Antibody Fv edits against Actinophytocola pyridoxamine 5'-phosphate oxidase

Target sequence: MRGGPRRLAELTRPESLRLLDQVLIGRIVYTVRALPVITPVCHLVDDGTVVVRTHVGSDCAGAVVAYHADRIEDDRRTGWSVTVTGVARRVLDPAELVGYEQRLTPLVGAPSVDTIRIYPEIVTGYRLVDGSDRR

Starting Fv: VH: QVQLVQSGAEVKKPGASVKVSCKAFGYTFTSYYIHWVRQAPGQGLEWVGWINPNNGSTNYAQKFQGRVTMTRDTSISTAYMELSRLRSDDTAVYYCARGNYGPYFFDIWGQGTMVTVSS VL: DIQMTQSPSSVSASVGDRVTIACRASESVGLFVNWYQQRPGKAPQLLIYAGSFRQSGVPSRFSGSGSGTDFTLTINSLQPEDFATYYCQQDNSYPFTFGGGTKLEIK

Numbering is sequential along each chain. Binder residues carry VH or VL, and all others are the target's. The VH loops meet acidic Asp93 and Glu96 and reach Tyr119 and Glu121. VL covers Gly62 to Val64, Val87 and Arg89, and shares Glu121. All structures and binding changes here are computed, not measured.

1. The first mutant is VH N55Y/VL G30K. VH Asn55 rests on Ala95, while VL Gly30 has no steady contact. When the pair is introduced, the predicted complex is far tighter, and this becomes the current lead. VH Tyr55 spans Ala95 and Glu96, and the VH Gly102 backbone gains a hydrogen bond to Tyr119. The added contact may outweigh placing VL Lys30 near the similarly charged Arg90.

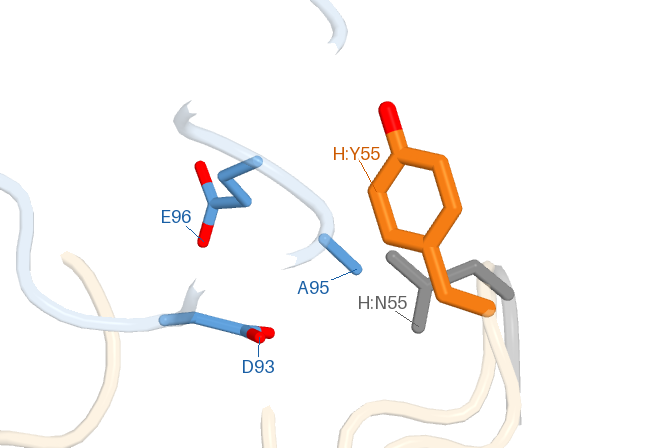
VH N55Y, old side chain gray and new orange, beside target Asp93, Ala95 and Glu96 in blue. Each close-up shows one of several predicted models, with close polar atoms joined by dashes; the discussion ignores those that don't recur across predictions.

2. VL F32L/S93D replaces a ring lying against Gly62, Val87 and Arg89, and a serine without steady contact. Scoring places its predicted binding above the current lead, so both edits stay. VL Leu32 gives up Val87, and VL Asp93 finds no partner. The smaller leucine may let CDR-L1 settle closer, since VL Lys30 and VL Leu31 now hydrogen-bond to the backbones of Ala61 and Gly62, respectively.

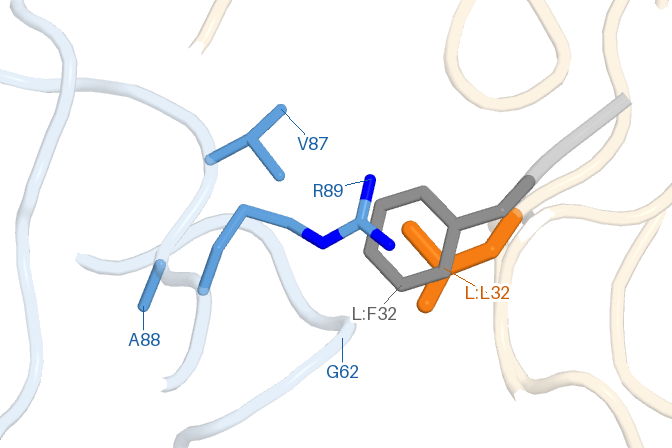
VL F32L with Gly62, Val87 and Arg89.

3. In VH Y101F/VL A50I, the old tyrosine contacts Tyr119 and hydrogen-bonds to Glu121, and the alanine grazes Val87. This mutant is predicted to bind less tightly than the current lead and is dropped. VL Ile50 packs against Val87, but VH Phe101 lacks the hydroxyl for Glu121, and VL Tyr49 loses that partner too. Those lost bonds probably outweigh the added packing.

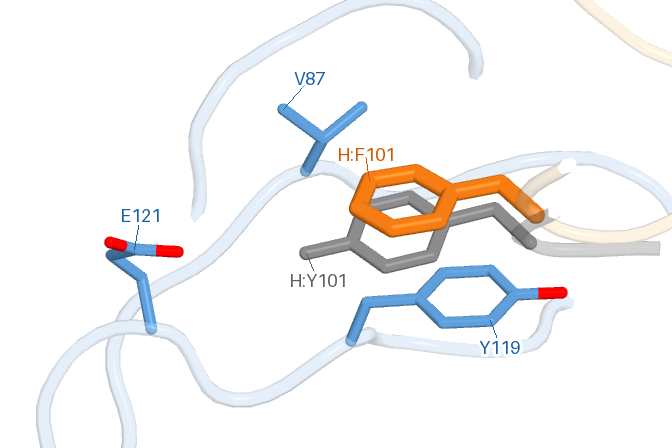
VH Y101F with Val87, Tyr119 and Glu121.

4. VL L31I/Y94L changes a leucine touching Ala63 and Val64 and a tyrosine touching Leu92. After these edits, the binder is expected to bind tighter, and both are kept. VL Ile31 retains the backbone bond to Gly62 and packs against Gly62 and Ala63. VL Leu94 stays on Leu92, joined by VH Tyr104. Better nonpolar fit may offset the lost bond from VH Tyr33 to Asp93.

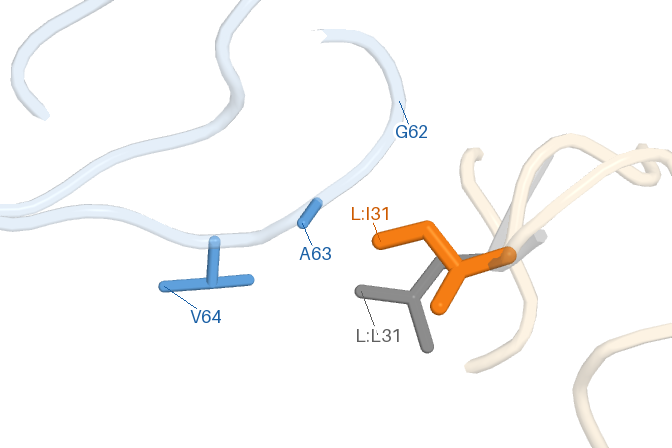
VL L31I with Gly62, Ala63 and Val64.

5. VH N52D/S57D replaces two CDR-H2 residues that hydrogen-bond to Asp93. Under these edits, modelled binding is far worse, and the current lead stands. Both new carboxylates sit close to Asp93, so repulsion likely compounds the loss of two hydrogen-bond donors.

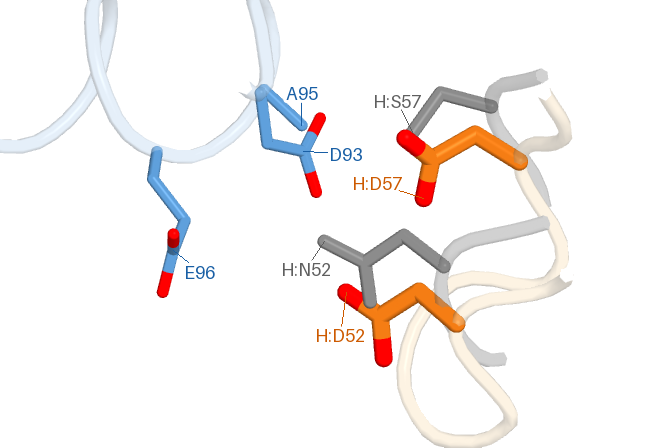
VH N52D/S57D with Asp93, Ala95 and Glu96.

6. VH S57G/VL A50R removes the serine bonded to Asp93 and enlarges the alanine beside Val87. With both introduced, the predicted complex is far weaker, and neither is kept. VL Arg50 forms a salt bridge with Glu121, but VH Tyr101 loses its bond there, and VH Gly57 has no steady contact. The new bridge apparently cannot repay these losses.

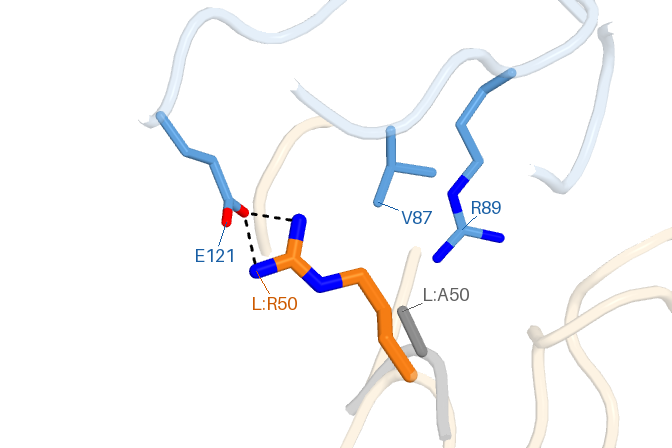
VL A50R with Val87, Arg89 and Glu121.

7. VH Y101L/VL I31P alters the tyrosine bonded to Glu121 and the isoleucine whose backbone pairs with Gly62. Scoring puts its predicted binding below the current lead, which stays. VH Leu101 keeps Val87 and Tyr119 but not Glu121, and VL Pro31, lacking an amide hydrogen, only brushes Gly62. Either missing bond could explain the decline.

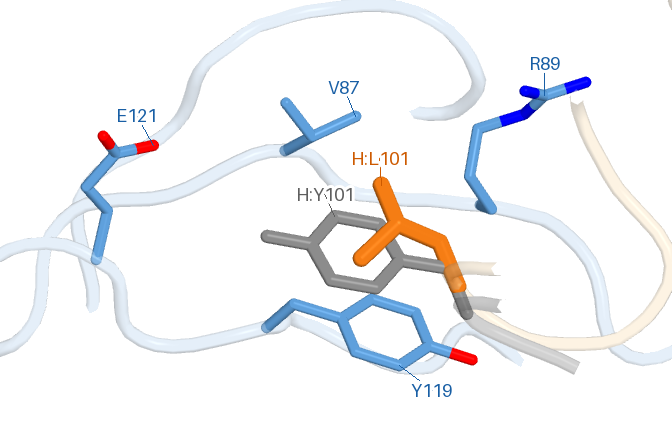
VH Y101L with Val87, Tyr119 and Glu121.

8. VL L32W/L94N replaces two leucines, the first against Gly62 and Arg89, the second against Leu92. This mutant is computed to bind less tightly and is set aside. VL Trp32 adds Val87, but VL Asn94 scarcely reaches Leu92, and VL Lys30 loses its bonds to the Ser58 and Ala61 backbones. Crowding in CDR-L1 and poorer nonpolar cover may outweigh new CDR-L3 bonds to Arg90.

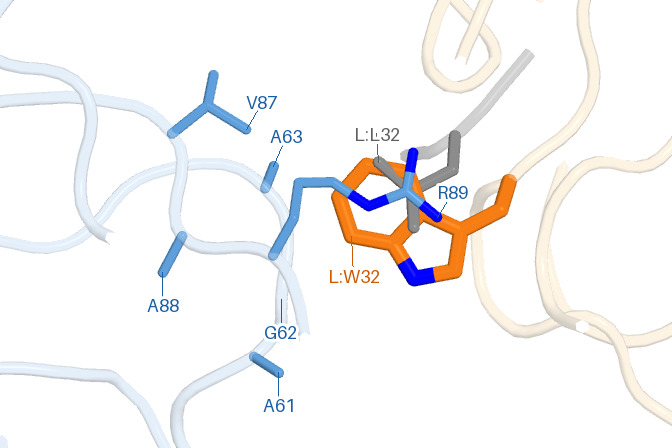
VL L32W with Ala61, Gly62, Val87 and Arg89.

9. VH Y101V/VL D91F changes the tyrosine spanning Val87, Tyr119 and Glu121, and the aspartate salt-bridged to Arg89. After these edits, the binder is expected to bind far more loosely, and both are discarded. The mutant cannot be placed reliably on the target, so its contacts are unknown. Removing polar partners from two charged target residues is a plausible cause.

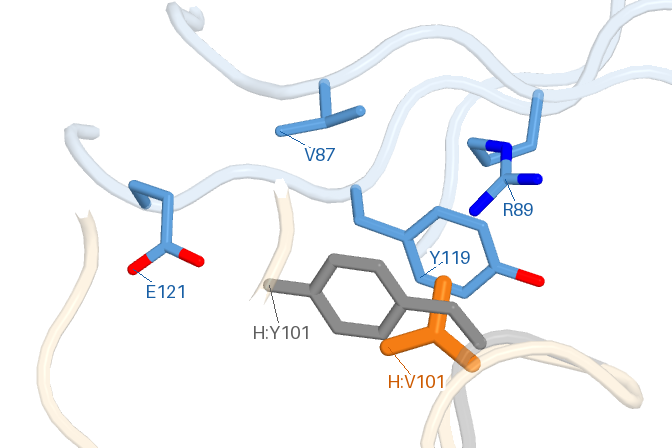
VH Y101V laid onto the earlier design's pose, with Val87, Arg89, Tyr119 and Glu121.

10. VL L32F/N92Q restores the ring where leucine meets Gly62 and Arg89, and lengthens an asparagine that skims Arg89. Under this pair, predicted binding is worse, so the current lead holds. VL Phe32 regains Val87 and VL Gln92 remains marginal, while VL Ile31 loses its backbone bond to Gly62. This again suggests that a ring at VL 32 disturbs the loop's fit.

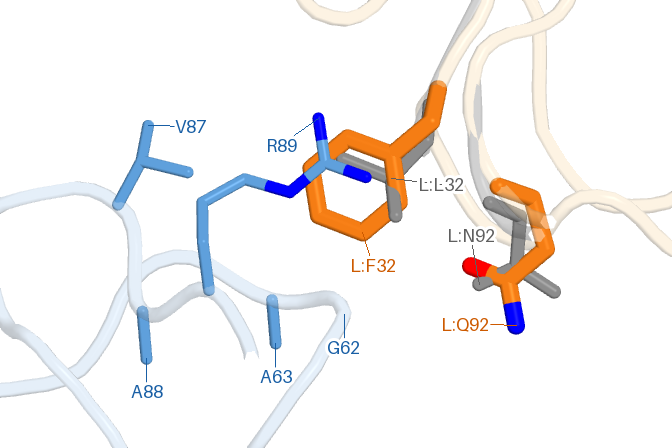
VL L32F/N92Q with Gly62, Val87 and Arg89.

11. VH S57L/VL L32E replaces the serine bonded to Asp93 and the leucine against Gly62 and Arg89. When these edits are introduced, the modelled complex is far weaker, and they are dropped. VL Glu32 gains a salt bridge with Arg89, while VH Leu57 trades Asp93 for Ala95 and VH Gly102 loses its bond to Tyr119. The missing serine hydroxyl is a likely cost, though its effect is not isolated.

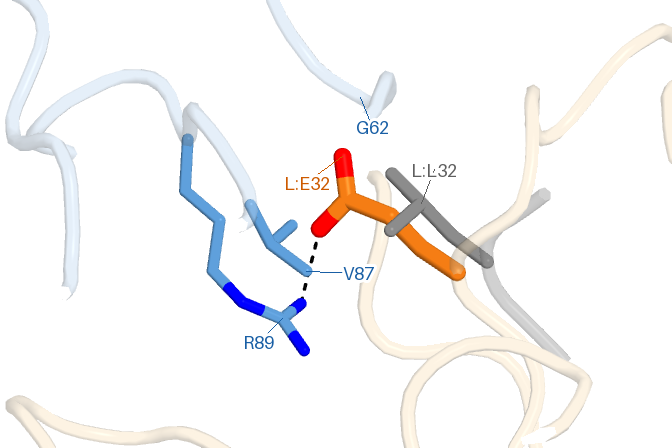
VL L32E with Gly62, Val87 and Arg89.

12. VH P103L/VL Y49K changes a proline just reaching Leu92 and a framework tyrosine bonded to Glu121. Scoring places its predicted binding below the current lead, which is retained. VH Leu103 only grazes Tyr119. VL Lys49 forms a salt bridge with Glu121, but the bonds from VH Tyr101 to Glu121 and VH Gly102 to Tyr119 disappear. Either edit may unsettle CDR-H3.

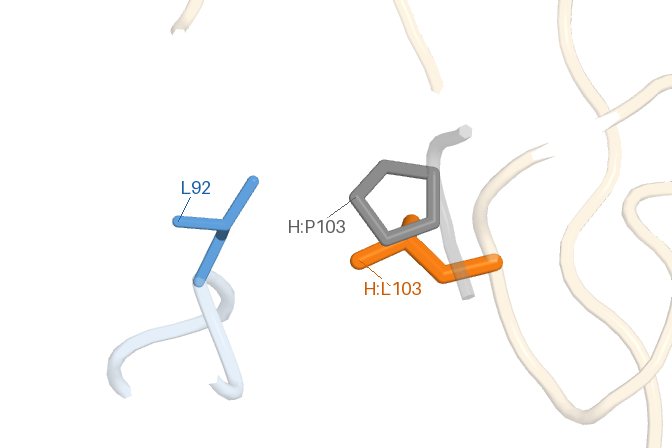
VH P103L with Leu92.

13. In VH Y55T/VL K30Q, the old tyrosine covers Ala95 and Glu96, and the lysine bonds to the Ser58 and Ala61 backbones. This mutant is predicted to bind less tightly and is not kept. VH Thr55 has no steady contact, and VL Gln30 retains only the packing against Gly62. Both replacements may be too short to do the same work.

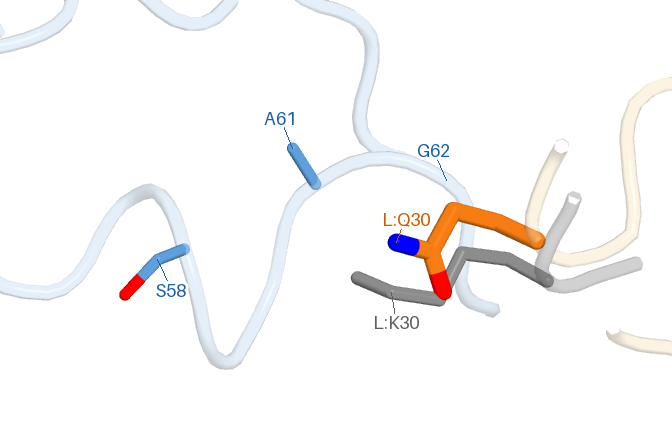
VL K30Q with Ser58, Ala61 and Gly62.

14. VH S57M/G102S alters the serine bonded to Asp93 and the glycine whose backbone bonds to Tyr119. After these edits, the binder is expected to bind more loosely, leaving the current lead in place. VH Met57 lies against Ala95, and VH Ser102 only skims Glu96, Arg117 and Tyr119. These contacts seem poor substitutes for the two hydrogen bonds.

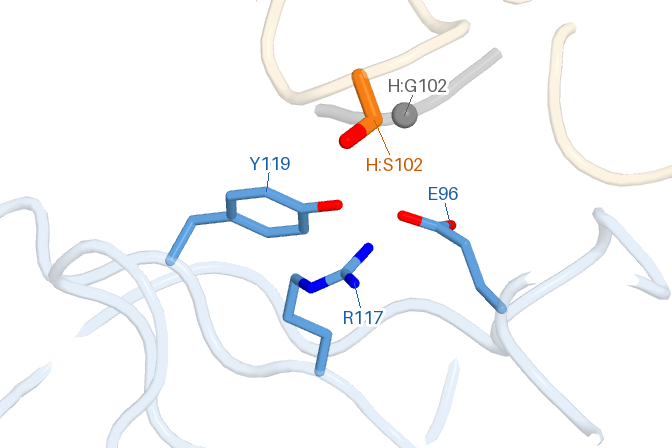
VH G102S with Glu96, Arg117 and Tyr119.

15. VH Y55W/VL L32T replaces the tyrosine over Ala95 and Glu96 and the leucine against Gly62 and Arg89. Under these edits, predicted binding is about the same, and the current lead stays. VH Trp55 keeps Ala95, VL Thr32 keeps both partners, and VL Ala50 now packs against Val87. Both edits may be tolerated, or their effects may cancel.

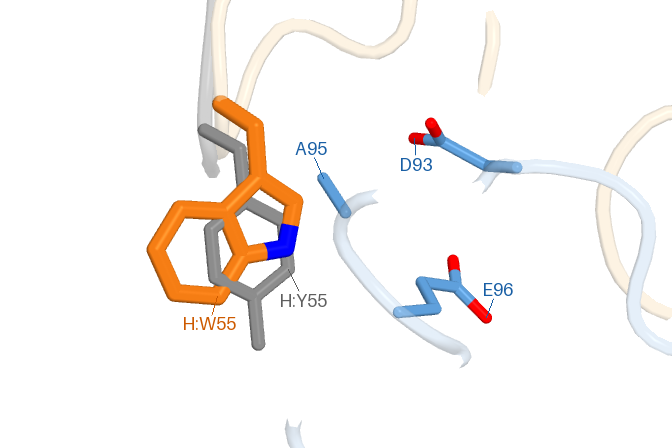
VH Y55W with Asp93, Ala95 and Glu96.

The best design is mutant 4, which carries VH N55Y and VL G30K/L31I/F32L/S93D/Y94L and is predicted to bind far more tightly than the start.

Final Fv: VH: QVQLVQSGAEVKKPGASVKVSCKAFGYTFTSYYIHWVRQAPGQGLEWVGWINPNYGSTNYAQKFQGRVTMTRDTSISTAYMELSRLRSDDTAVYYCARGNYGPYFFDIWGQGTMVTVSS VL: DIQMTQSPSSVSASVGDRVTIACRASESVKILVNWYQQRPGKAPQLLIYAGSFRQSGVPSRFSGSGSGTDFTLTINSLQPEDFATYYCQQDNDLPFTFGGGTKLEIK

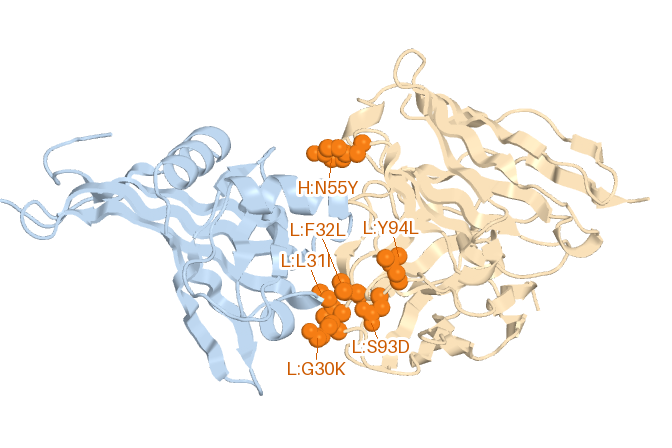
The final complex, target pale blue and binder pale orange, with side chains changed from the start as orange spheres.

Because edits come in pairs, preferences at single positions are inferences. The predictions favor neutral hydrogen-bond donors at the target's acids: VH Asn52 and VH Ser57 for Asp93, VH Tyr33 for Glu96, and VH Tyr101 and VL Tyr49 for Glu121. They also favor keeping VL Asp91 opposite Arg89, VH Gly102 beside Tyr119, and the bonds from VL Lys30 and VL Ile31 to the target's backbone.

For packing, they favor an aromatic at VH 55 and a modest side chain such as leucine at VL 32 and VL 94, alongside the unedited rings of VH Trp50, VH Tyr104 and VL Phe53. They argue against acids facing Asp93, proline at VL 31, rings at VL 32, and new salt bridges or packing gained at the expense of existing hydrogen bonds.